Mutating an antibody Fv against a YCII-related protein

The target is a YCII-related domain-containing protein from Nitrososphaerota: MTEFIVLYNAPKSAQDKCKDMSPDEMSKMMEAWMKWAENCGEHLVDMGSILGNGKHLDTSGSTSSSSEVGGYSIMQADNVAKVEELLKENPHLKMGDGFHIEIHEKMPLPKC

The starting antibody Fv is: VH: EVQLVQSGAEVKKPGASVKVSCKASGYDDDALLAHWVRQAPGQGLEWMGRITPDSGKTNYAQKFQGRVTMTRDTSISTAYMELSRLRSDDTAVYYCARLSVFYWGQGTLVTVSS VL: QSVLTQPPSVSEAPRQRVTISCSGSSSLSGYFIVHWYQQLPGKAPKLLIYYDDNRLAGVSDRFSGSKSGTSASLAISGLQSEDEADYYCAALDMNRKIAVFGGGTKLTVL

Structure prediction before any mutation:
Amino acid sequence: MTEFIVLYNAPKSAQDKCKDMSPDEMSKMMEAWMKWAENCGEHLVDMGSILGNGKHLDTSGSTSSSSEVGGYSIMQADNVAKVEELLKENPHLKMGDGFHIEIHEKMPLPKC
Amino acid sequence: EVQLVQSGAEVKKPGASVKVSCKASGYDDDALLAHWVRQAPGQGLEWMGRITPDSGKTNYAQKFQGRVTMTRDTSISTAYMELSRLRSDDTAVYYCARLSVFYWGQGTLVTVSS
Amino acid sequence: QSVLTQPPSVSEAPRQRVTISCSGSSSLSGYFIVHWYQQLPGKAPKLLIYYDDNRLAGVSDRFSGSKSGTSASLAISGLQSEDEADYYCAALDMNRKIAVFGGGTKLTVL
Repeated sequence: MTEFIVLYNAPKSAQDKCKDMSPDEMSKMMEAWMKWAENCGEHLVDMGSILGNGKHLDTSGSTSSSSEVGGYSIMQADNVAKVEELLKENPHLKMGDGFHIEIHEKMPLPKC
Repeated sequence: EVQLVQSGAEVKKPGASVKVSCKASGYDDDALLAHWVRQAPGQGLEWMGRITPDSGKTNYAQKFQGRVTMTRDTSISTAYMELSRLRSDDTAVYYCARLSVFYWGQGTLVTVSS
Repeated sequence: QSVLTQPPSVSEAPRQRVTISCSGSSSLSGYFIVHWYQQLPGKAPKLLIYYDDNRLAGVSDRFSGSKSGTSASLAISGLQSEDEADYYCAALDMNRKIAVFGGGTKLTVL
């Protein structure tokens, strides 16, 4: 099976939204993620992590990241269509406007 | 307010089985994911496993694999934990809990003695 | 086998500050969420801190949680005699779909 990097994106203004959740809301969200992970079975290689404190680094130096990436997972399947099918049920897509998922195939290193 | 009410205390002999029930009331169907945790006298908390309500799928701690069975009856909002081939060191208070939603039952004392 | 290590006991004088550590073994993986529980004698555990550093409503602001990597800490400031209890950390390992409890820490206020 081919591995895919799954990136969970949210608007910067909405990334603070989770800190306003009640304990019950946070627990229901976590249960939804656990149910989704169970449904993925072997197709979910790594649930991943919440990401933050991002940096942008270029030849001019380092600044805070403007990226909307707030988390990641690692998935595997025979093709991207299967990954898309599983992700249609992912709780991230139910969080509101601007919440979206990017799926990238893990490519082999180029031969040089 | 969700309450988890467990079955009463039990006394068992070595080699027997025990089945503890945990009824959720006051109701939230989403809160049926049940974890089972035990505490031997003077000891810490020990996670035994969990059951997912929608699928009935279970994850058991390796220590209890082969001796524990977790089930549920969705029609009465009740989860069950059965522990077989009991030994004296299985004497403990057994709790059901919804760790994701932070509720614990009152505990069920199971005493295993000859 | 996943292990969370806590000191068996800690003690400190009234009105002082104490920190209870919770260290995870390398066998824990993936998304690692820590909760902290207080257990009074004869009672079921009571949640204090959820998801690493969130204080449950009604819990005194003298209690705080933090986490870095596989290590977490519960801090209690302004110690009072009613804080004497057993304290447990619990970790939820989302990749393995398991929970693990620390061994517990008995807090004594001298």

The site is largely helical, with target Met26, Met30 and Met34 lying among Pro23, Ser27 and the charged Glu31, Lys35 and Glu38. Beside them runs a target loop from Asp46 to Ile50. Initially, the heavy chain (HC) meets the charged helical residues, while the light chain (LC) covers much of the methionine surface and reaches the loop.

Antibody residues carry an HC or LC label, and unlabelled residues belong to the target. Numbering is sequential along each chain. All structures and outcomes here come from computation, and none from experiment. Each variant is compared with the parent sequence, the best design so far.

Flagging HC p.Phe102Glu: predicted to be looser than the parent sequence. The phenylalanine in CDR-H3 rests against Pro23, and replacing it with a charge may cost a useful nonpolar contact. The variant cannot be placed reliably on the target, so that explanation is tentative. The parent sequence stays.

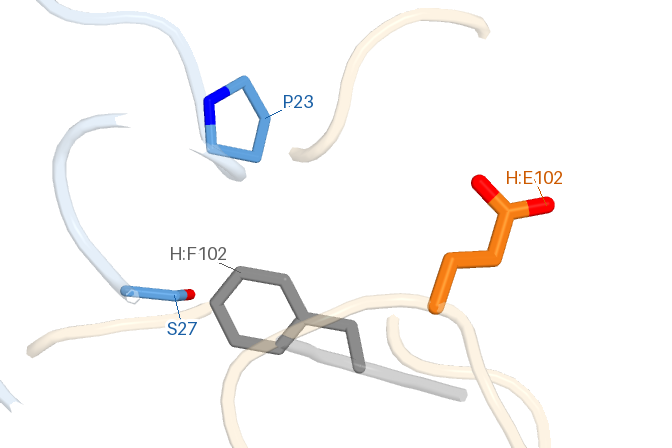
HC p.Phe102Glu is overlaid on the parent pose near Pro23 and Ser27, with the old side chain gray, the new one orange and target residues blue. Dashes in these pictures mark polar contacts in a single prediction; some don't hold up in repeat predictions, and the text doesn't count them.

Note on HC p.Leu33Met/LC p.Tyr31Trp: the pair improves predicted affinity. HC Met33 keeps leucine's contact with Glu31, adds a backbone hydrogen bond to it and reaches Met34. Where LC Tyr31 only grazes the loop, the larger tryptophan lies against Met47, Gly48, Ser49 and Ile50. HC Arg50 also gains a salt bridge to Glu38. Either mutation could be responsible, and both are carried forward.

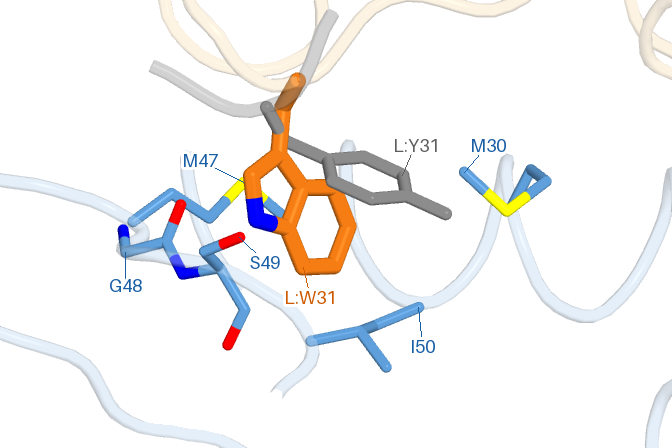
LC p.Tyr31Trp is shown with Met30 and the loop from Met47 to Ile50.

According to the structural model, LC p.Trp31Asp leaves binding about the same. Aspartate retains only the Ser49 contact, and the contacts do not explain why losing so much packing costs so little. Tryptophan stays, although a large ring seems dispensable in this background.

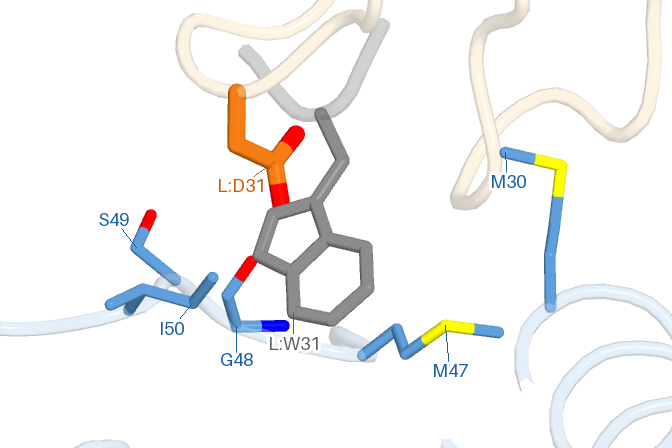
LC p.Trp31Asp appears beside Met30, Met47, Ser49 and Ile50.

HC p.Arg50Gly/LC p.Leu92Ile is predicted to be looser than the parent sequence and is dropped. Glycine cannot supply the arginine's salt bridge to Glu38, whereas LC Leu92 has no stable contact to lose at this stage. The missing charge pair is a plausible cause, but the mutations come together and the variant's pose is uncertain.

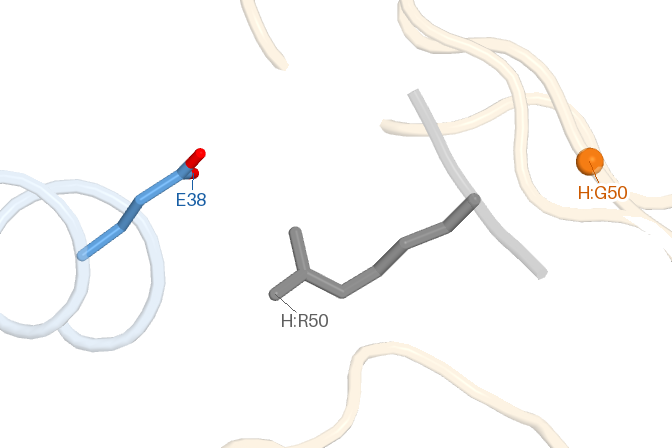
HC p.Arg50Gly is shown with Glu38.

Note on HC p.Leu32Tyr/LC p.Lys97Tyr: predicted affinity stays about as it is. HC Tyr32 keeps the Glu31 contact and adds Lys28. LC Tyr97 extends lysine's contact with Ala37 to Met34 and Glu38, hydrogen bonding to the latter's backbone. More contacts do not necessarily make a better design, and neither mutation is kept.

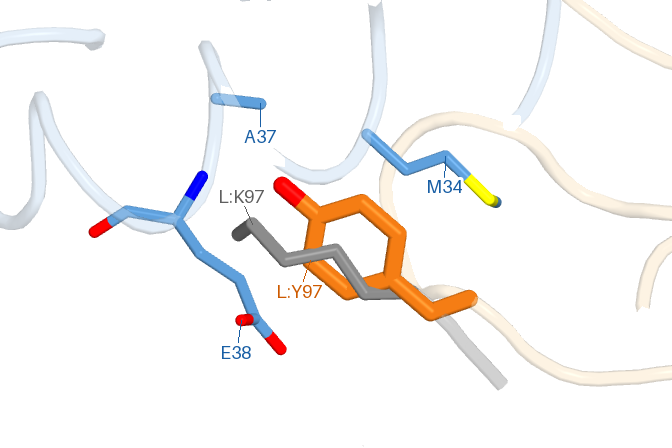
LC p.Lys97Tyr is shown with Met34, Ala37 and Glu38.

According to the structural model, HC p.Ser100Pro increases binding. Serine only brushes Ser27, Met30 and Glu31, while proline settles against Ser27 and Met30. Its ring offers nonpolar surface and restricts the backbone, which may steady CDR-H3. Elsewhere, LC Leu92 gains Met30 and Met34, and LC Met94 gains Trp33, although LC Trp31 loses much of its loop contact. Proline joins the parent sequence.

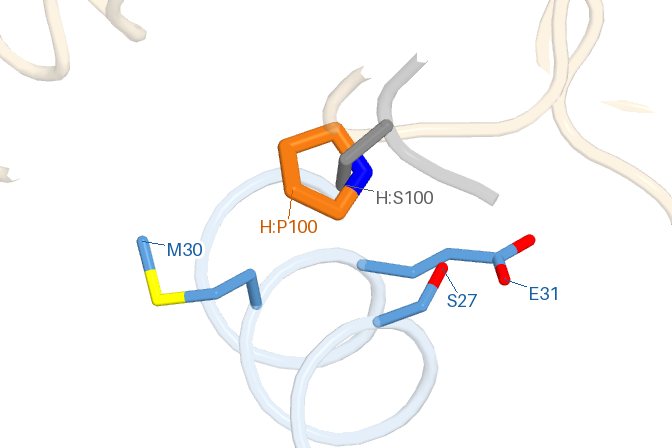
HC p.Ser100Pro appears beside Ser27, Met30 and Glu31.

Flagging HC p.Phe102Glu/LC p.Lys97Leu: predicted to be tighter than the parent sequence. HC Phe102, which now lies on Met26 and Ser27, gives way to a glutamate touching Pro23, and HC Arg98 gains a salt bridge to Asp24. LC Leu97 covers Met34, Ala37 and Glu38 just as lysine does, perhaps with a smaller cost for shedding water. Both are kept. Since the glutamate alone fares worse in the starting design, either the leucine compensates for it or the changed background suits it.

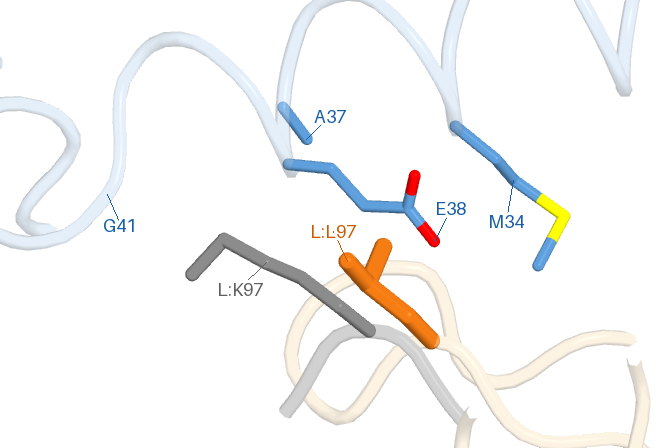
LC p.Lys97Leu is shown with Met34, Ala37, Glu38 and Gly41.

HC p.Tyr103Arg/LC p.Leu97Asn weakens predicted affinity and is set aside. HC Tyr103 only skims Asp24, and arginine finds no lasting partner. LC Asn97 keeps Met34 but gives up Ala37 and Glu38. A small polar amide may cover this patch poorly, though the arginine could also contribute to the loss.

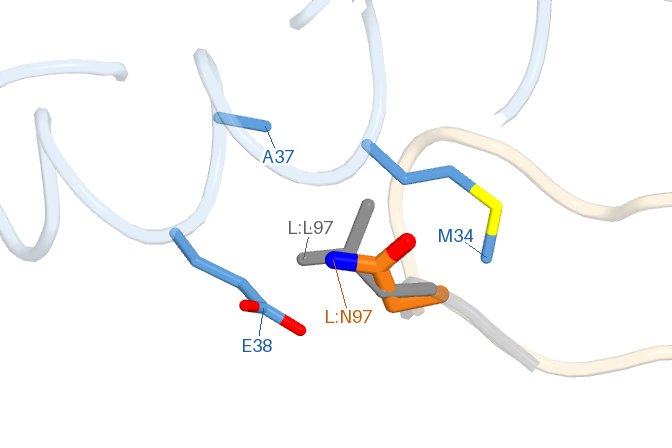
LC p.Leu97Asn appears beside Met34, Ala37 and Glu38.

According to the structural model, LC p.Ile33Gly increases binding. Isoleucine hardly reaches Ile50 and glycine makes no stable contact, so the benefit appears indirect. Nearby LC Trp31 leaves Met30, gains Tyr8 and Gly48, and hydrogen bonds to the Gly48 backbone. Removing a branched side chain may let CDR-L1 fit the target loop more closely. Glycine is carried forward.

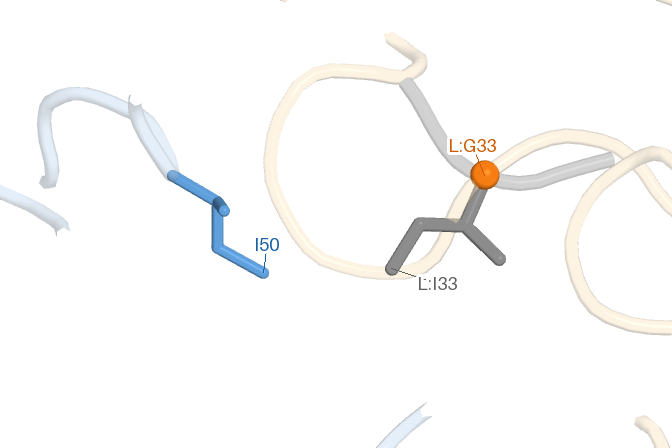
LC p.Ile33Gly is shown with Ile50.

Flagging HC p.Leu99Ile: expected to be indistinguishable from the parent sequence. Leucine makes only glancing contact with Ser27 and Met30, and isoleucine makes none that persists. Little seems to be at stake in this exchange, and leucine stays.

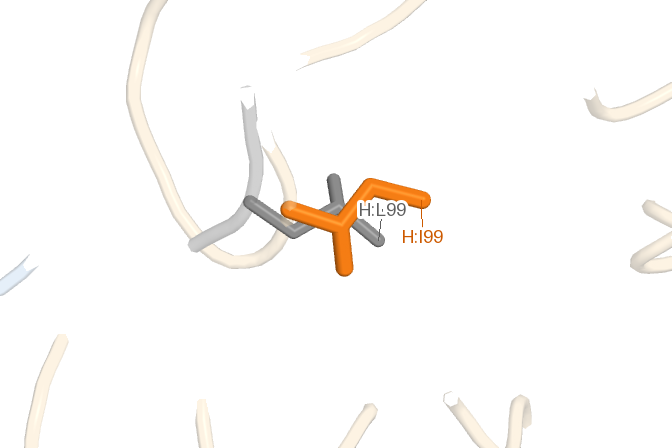
HC p.Leu99Ile is shown with no target residue close enough to draw.

Note on HC p.Asp30Thr/HC p.Met33Phe: predicted affinity is essentially unchanged. Neither residue at HC position 30 engages the target. At HC position 33, phenylalanine keeps Met34 and trades Glu31 for Lys35, plausibly an even exchange of packing. Neither mutation is adopted.

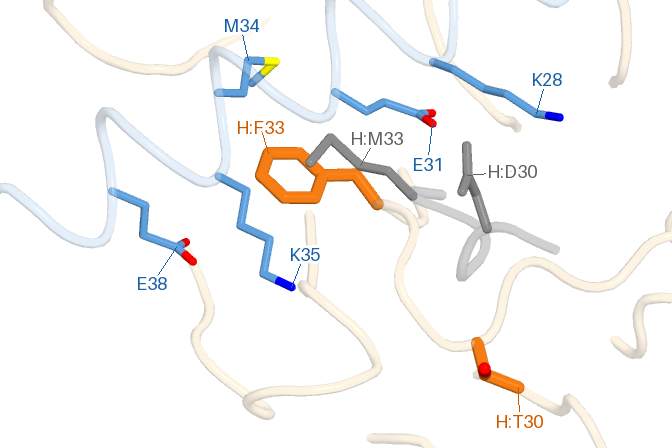
HC p.Asp30Thr/HC p.Met33Phe is shown with Lys28, Glu31, Met34, Lys35 and Glu38.

According to the structural model, HC p.Met33Arg/LC p.Asp53Gln leaves binding much as it is. The arginine keeps Glu31 but touches Lys28 in place of Met34, and neutral glutamine gives up aspartate's salt bridge to Lys19. Two new interactions may compensate: HC Arg50 pairs with Glu31, and LC Asn54 hydrogen bonds to the Lys19 backbone. The parent sequence stands.

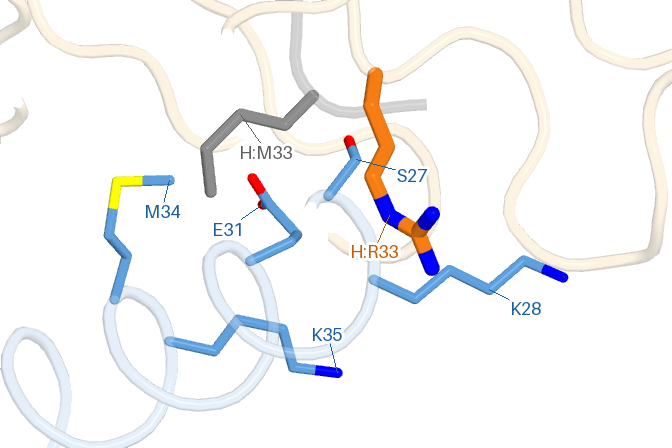
HC p.Met33Arg appears beside Lys28, Glu31 and Met34.

HC p.Met33Gly/LC p.Phe32Tyr is predicted to be far looser than the parent sequence and is discarded. Glycine loses methionine's packing on Glu31 and Met34. LC Phe32 nestles among Met26, Met29, Met30 and Trp33, whereas tyrosine holds no stable contact, perhaps because its hydroxyl suits that nonpolar cluster poorly. Also lost are the backbone hydrogen bond from LC Gly30 to Ile50, the contact of LC Tyr51 with Cys18 and the salt bridge from LC Asp53 to Lys19. Each mutation's share of the damage is unknown.

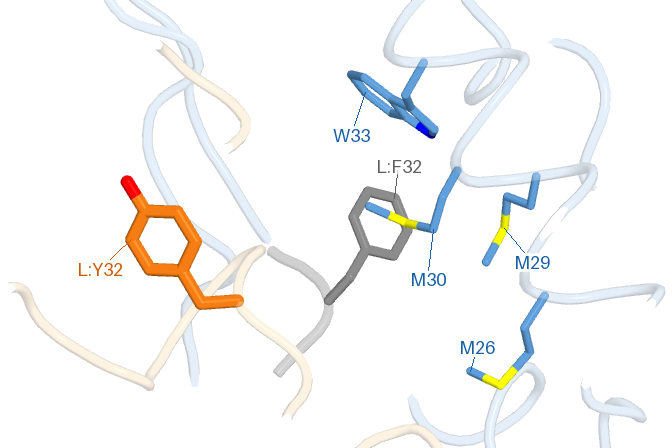
LC p.Phe32Tyr is shown with Met26, Met29, Met30 and Trp33.

Note on LC p.Tyr51Leu/LC p.Leu92Val: expected affinity remains about level. LC Leu51 keeps Met26 but loses Cys18 and Lys19, while LC Val92 still reaches Met30 and Met34. Met26 loses LC Phe32 and picks up HC Pro100, LC His35 and LC Tyr50, a rearrangement that may offset the losses. The pair is not kept.

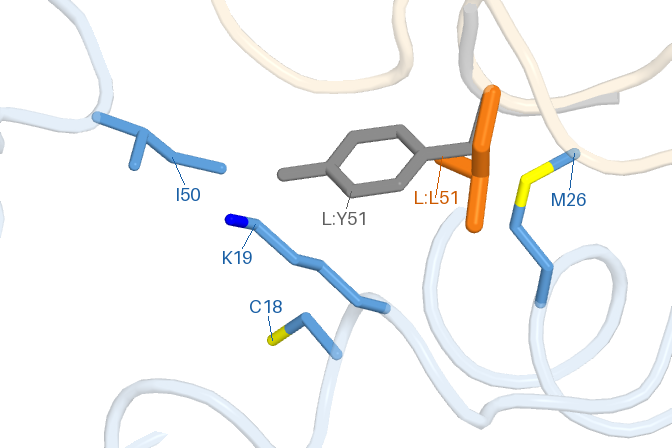
LC p.Tyr51Leu appears beside Cys18, Lys19, Met26 and Ile50.

In the structural model, HC p.Leu32Tyr/HC p.Val101Phe has little effect on binding. The tyrosine grazes Glu31, where leucine now has no regular contact. The phenylalanine loses valine's packing on Pro23 and Ser27, but HC Glu102 takes up Pro23 and HC Leu99 meets Met30, possibly balancing the change. The parent sequence is retained.

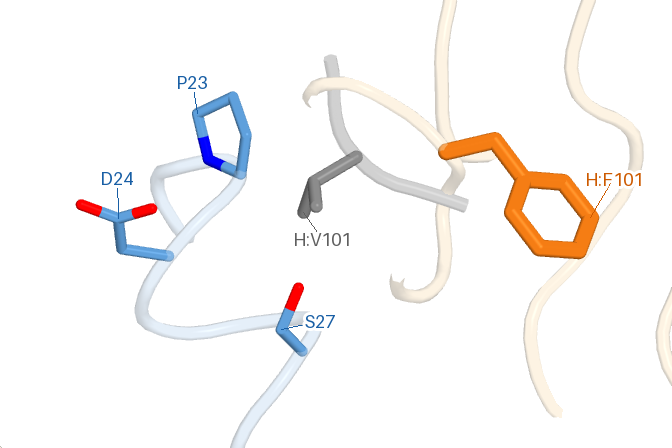
HC p.Val101Phe is shown with Pro23, Asp24 and Ser27.

Flagging LC p.Leu56Ser: predicted to be indistinguishable from the parent sequence. Leucine rests on Pro23, which the shorter serine scarcely reaches. HC Glu102 again picks up that proline, suggesting that this edge can be covered in several ways. Leucine stays.

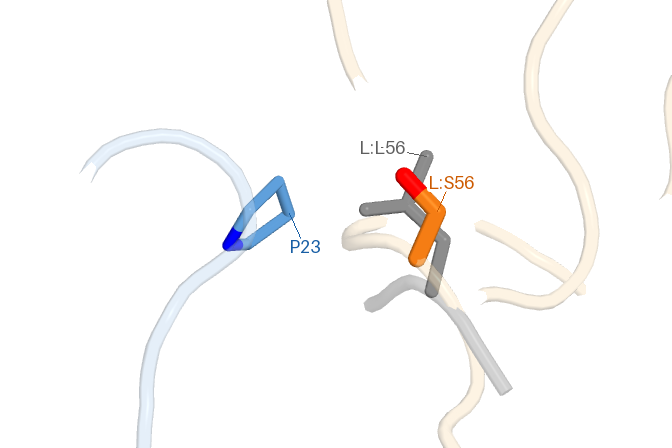
LC p.Leu56Ser appears beside Pro23.

HC p.Met33Trp/LC p.Leu92Phe leaves predicted affinity roughly as it is. Tryptophan touches Glu31 and Met34 as methionine does, while LC Phe92 keeps Met30 and loses Met34. The added bulk seems to be accommodated without benefit, and neither mutation is carried forward.

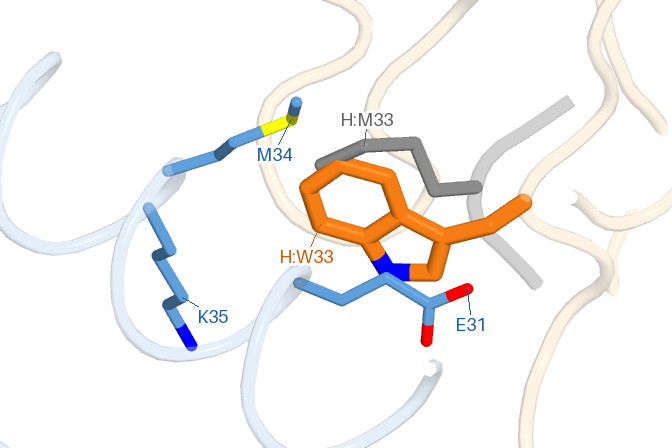
HC p.Met33Trp is shown with Glu31, Met34 and Lys35.

According to the structural model, LC p.Phe32Leu/LC p.Leu92Met decreases binding. LC Met92 preserves the contacts with Met30 and Met34, but LC Leu32 keeps only Met30 from the cluster around phenylalanine. The LC contacts with Ile50, Cys18 and Lys19 disappear, as they do in the variant carrying LC Tyr32. That recurrence suggests phenylalanine helps seat the light chain, although neither variant isolates it. The pair is dropped.

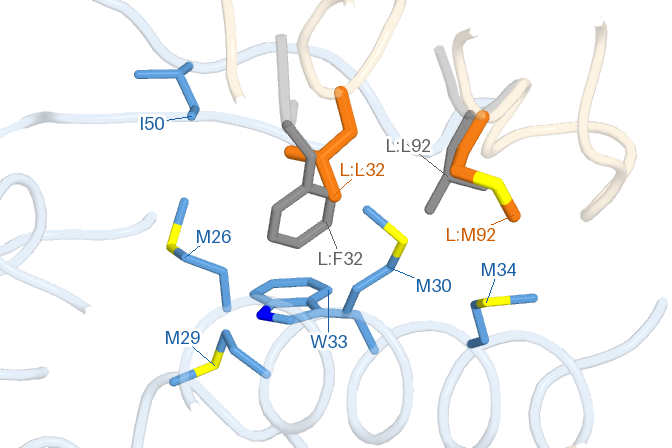
LC p.Phe32Leu/LC p.Leu92Met is shown with Met26, Met29, Met30, Trp33 and Met34.

The best design overall carries HC p.Leu33Met/p.Ser100Pro/p.Phe102Glu and LC p.Tyr31Trp/p.Ile33Gly/p.Lys97Leu. It is predicted to be far better than the start, and its interface is modelled with confidence.

Its sequence is: VH: EVQLVQSGAEVKKPGASVKVSCKASGYDDDALMAHWVRQAPGQGLEWMGRITPDSGKTNYAQKFQGRVTMTRDTSISTAYMELSRLRSDDTAVYYCARLPVEYWGQGTLVTVSS VL: QSVLTQPPSVSEAPRQRVTISCSGSSSLSGWFGVHWYQQLPGKAPKLLIYYDDNRLAGVSDRFSGSKSGTSASLAISGLQSEDEADYYCAALDMNRLIAVFGGGTKLTVL

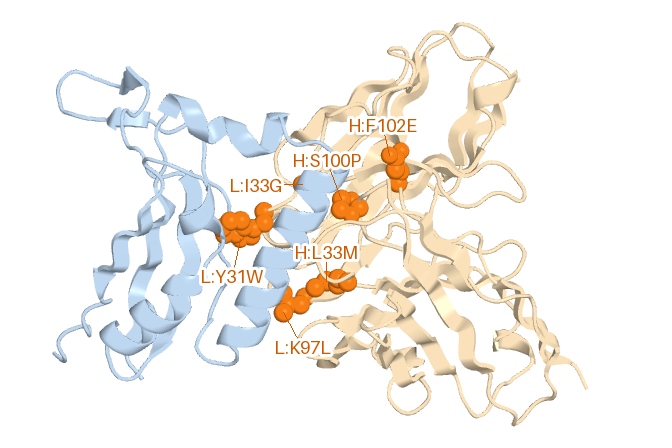
The final complex shows the target in pale blue and the antibody in pale orange, with side chains that differ from the start as orange spheres.

For this target, the predictions favor close nonpolar packing on the methionine-rich helical face. That means phenylalanine at LC position 32, proline at HC position 100 and, less certainly, leucine at LC position 97. HC position 33 accepts methionine, phenylalanine, arginine or tryptophan in the combinations tried, and LC position 92 accepts nonpolar side chains of several sizes.

At the target loop, the predictions favor glycine at LC position 33, with LC Gly30 and LC Trp31 hydrogen bonding to the target backbone, although the tryptophan's own benefit is unproven. Complementary charges surround the nonpolar center: HC Arg50 meets Glu38, HC Asp54 meets Lys35, HC Arg98 meets Asp24 and Glu31, and the apparently replaceable LC Asp53 meets Lys19.

The changes to avoid, all inferred from paired mutations, are adding a hydroxyl to LC Phe32 or removing its ring, cutting HC Met33 or HC Arg50 back to glycine, and combining HC Arg103 with LC Asn97. Extra bulk often brings no predicted gain, while the improvements traceable to a single mutation come from proline and glycine, which points to loop shape as something worth exploring alongside packing.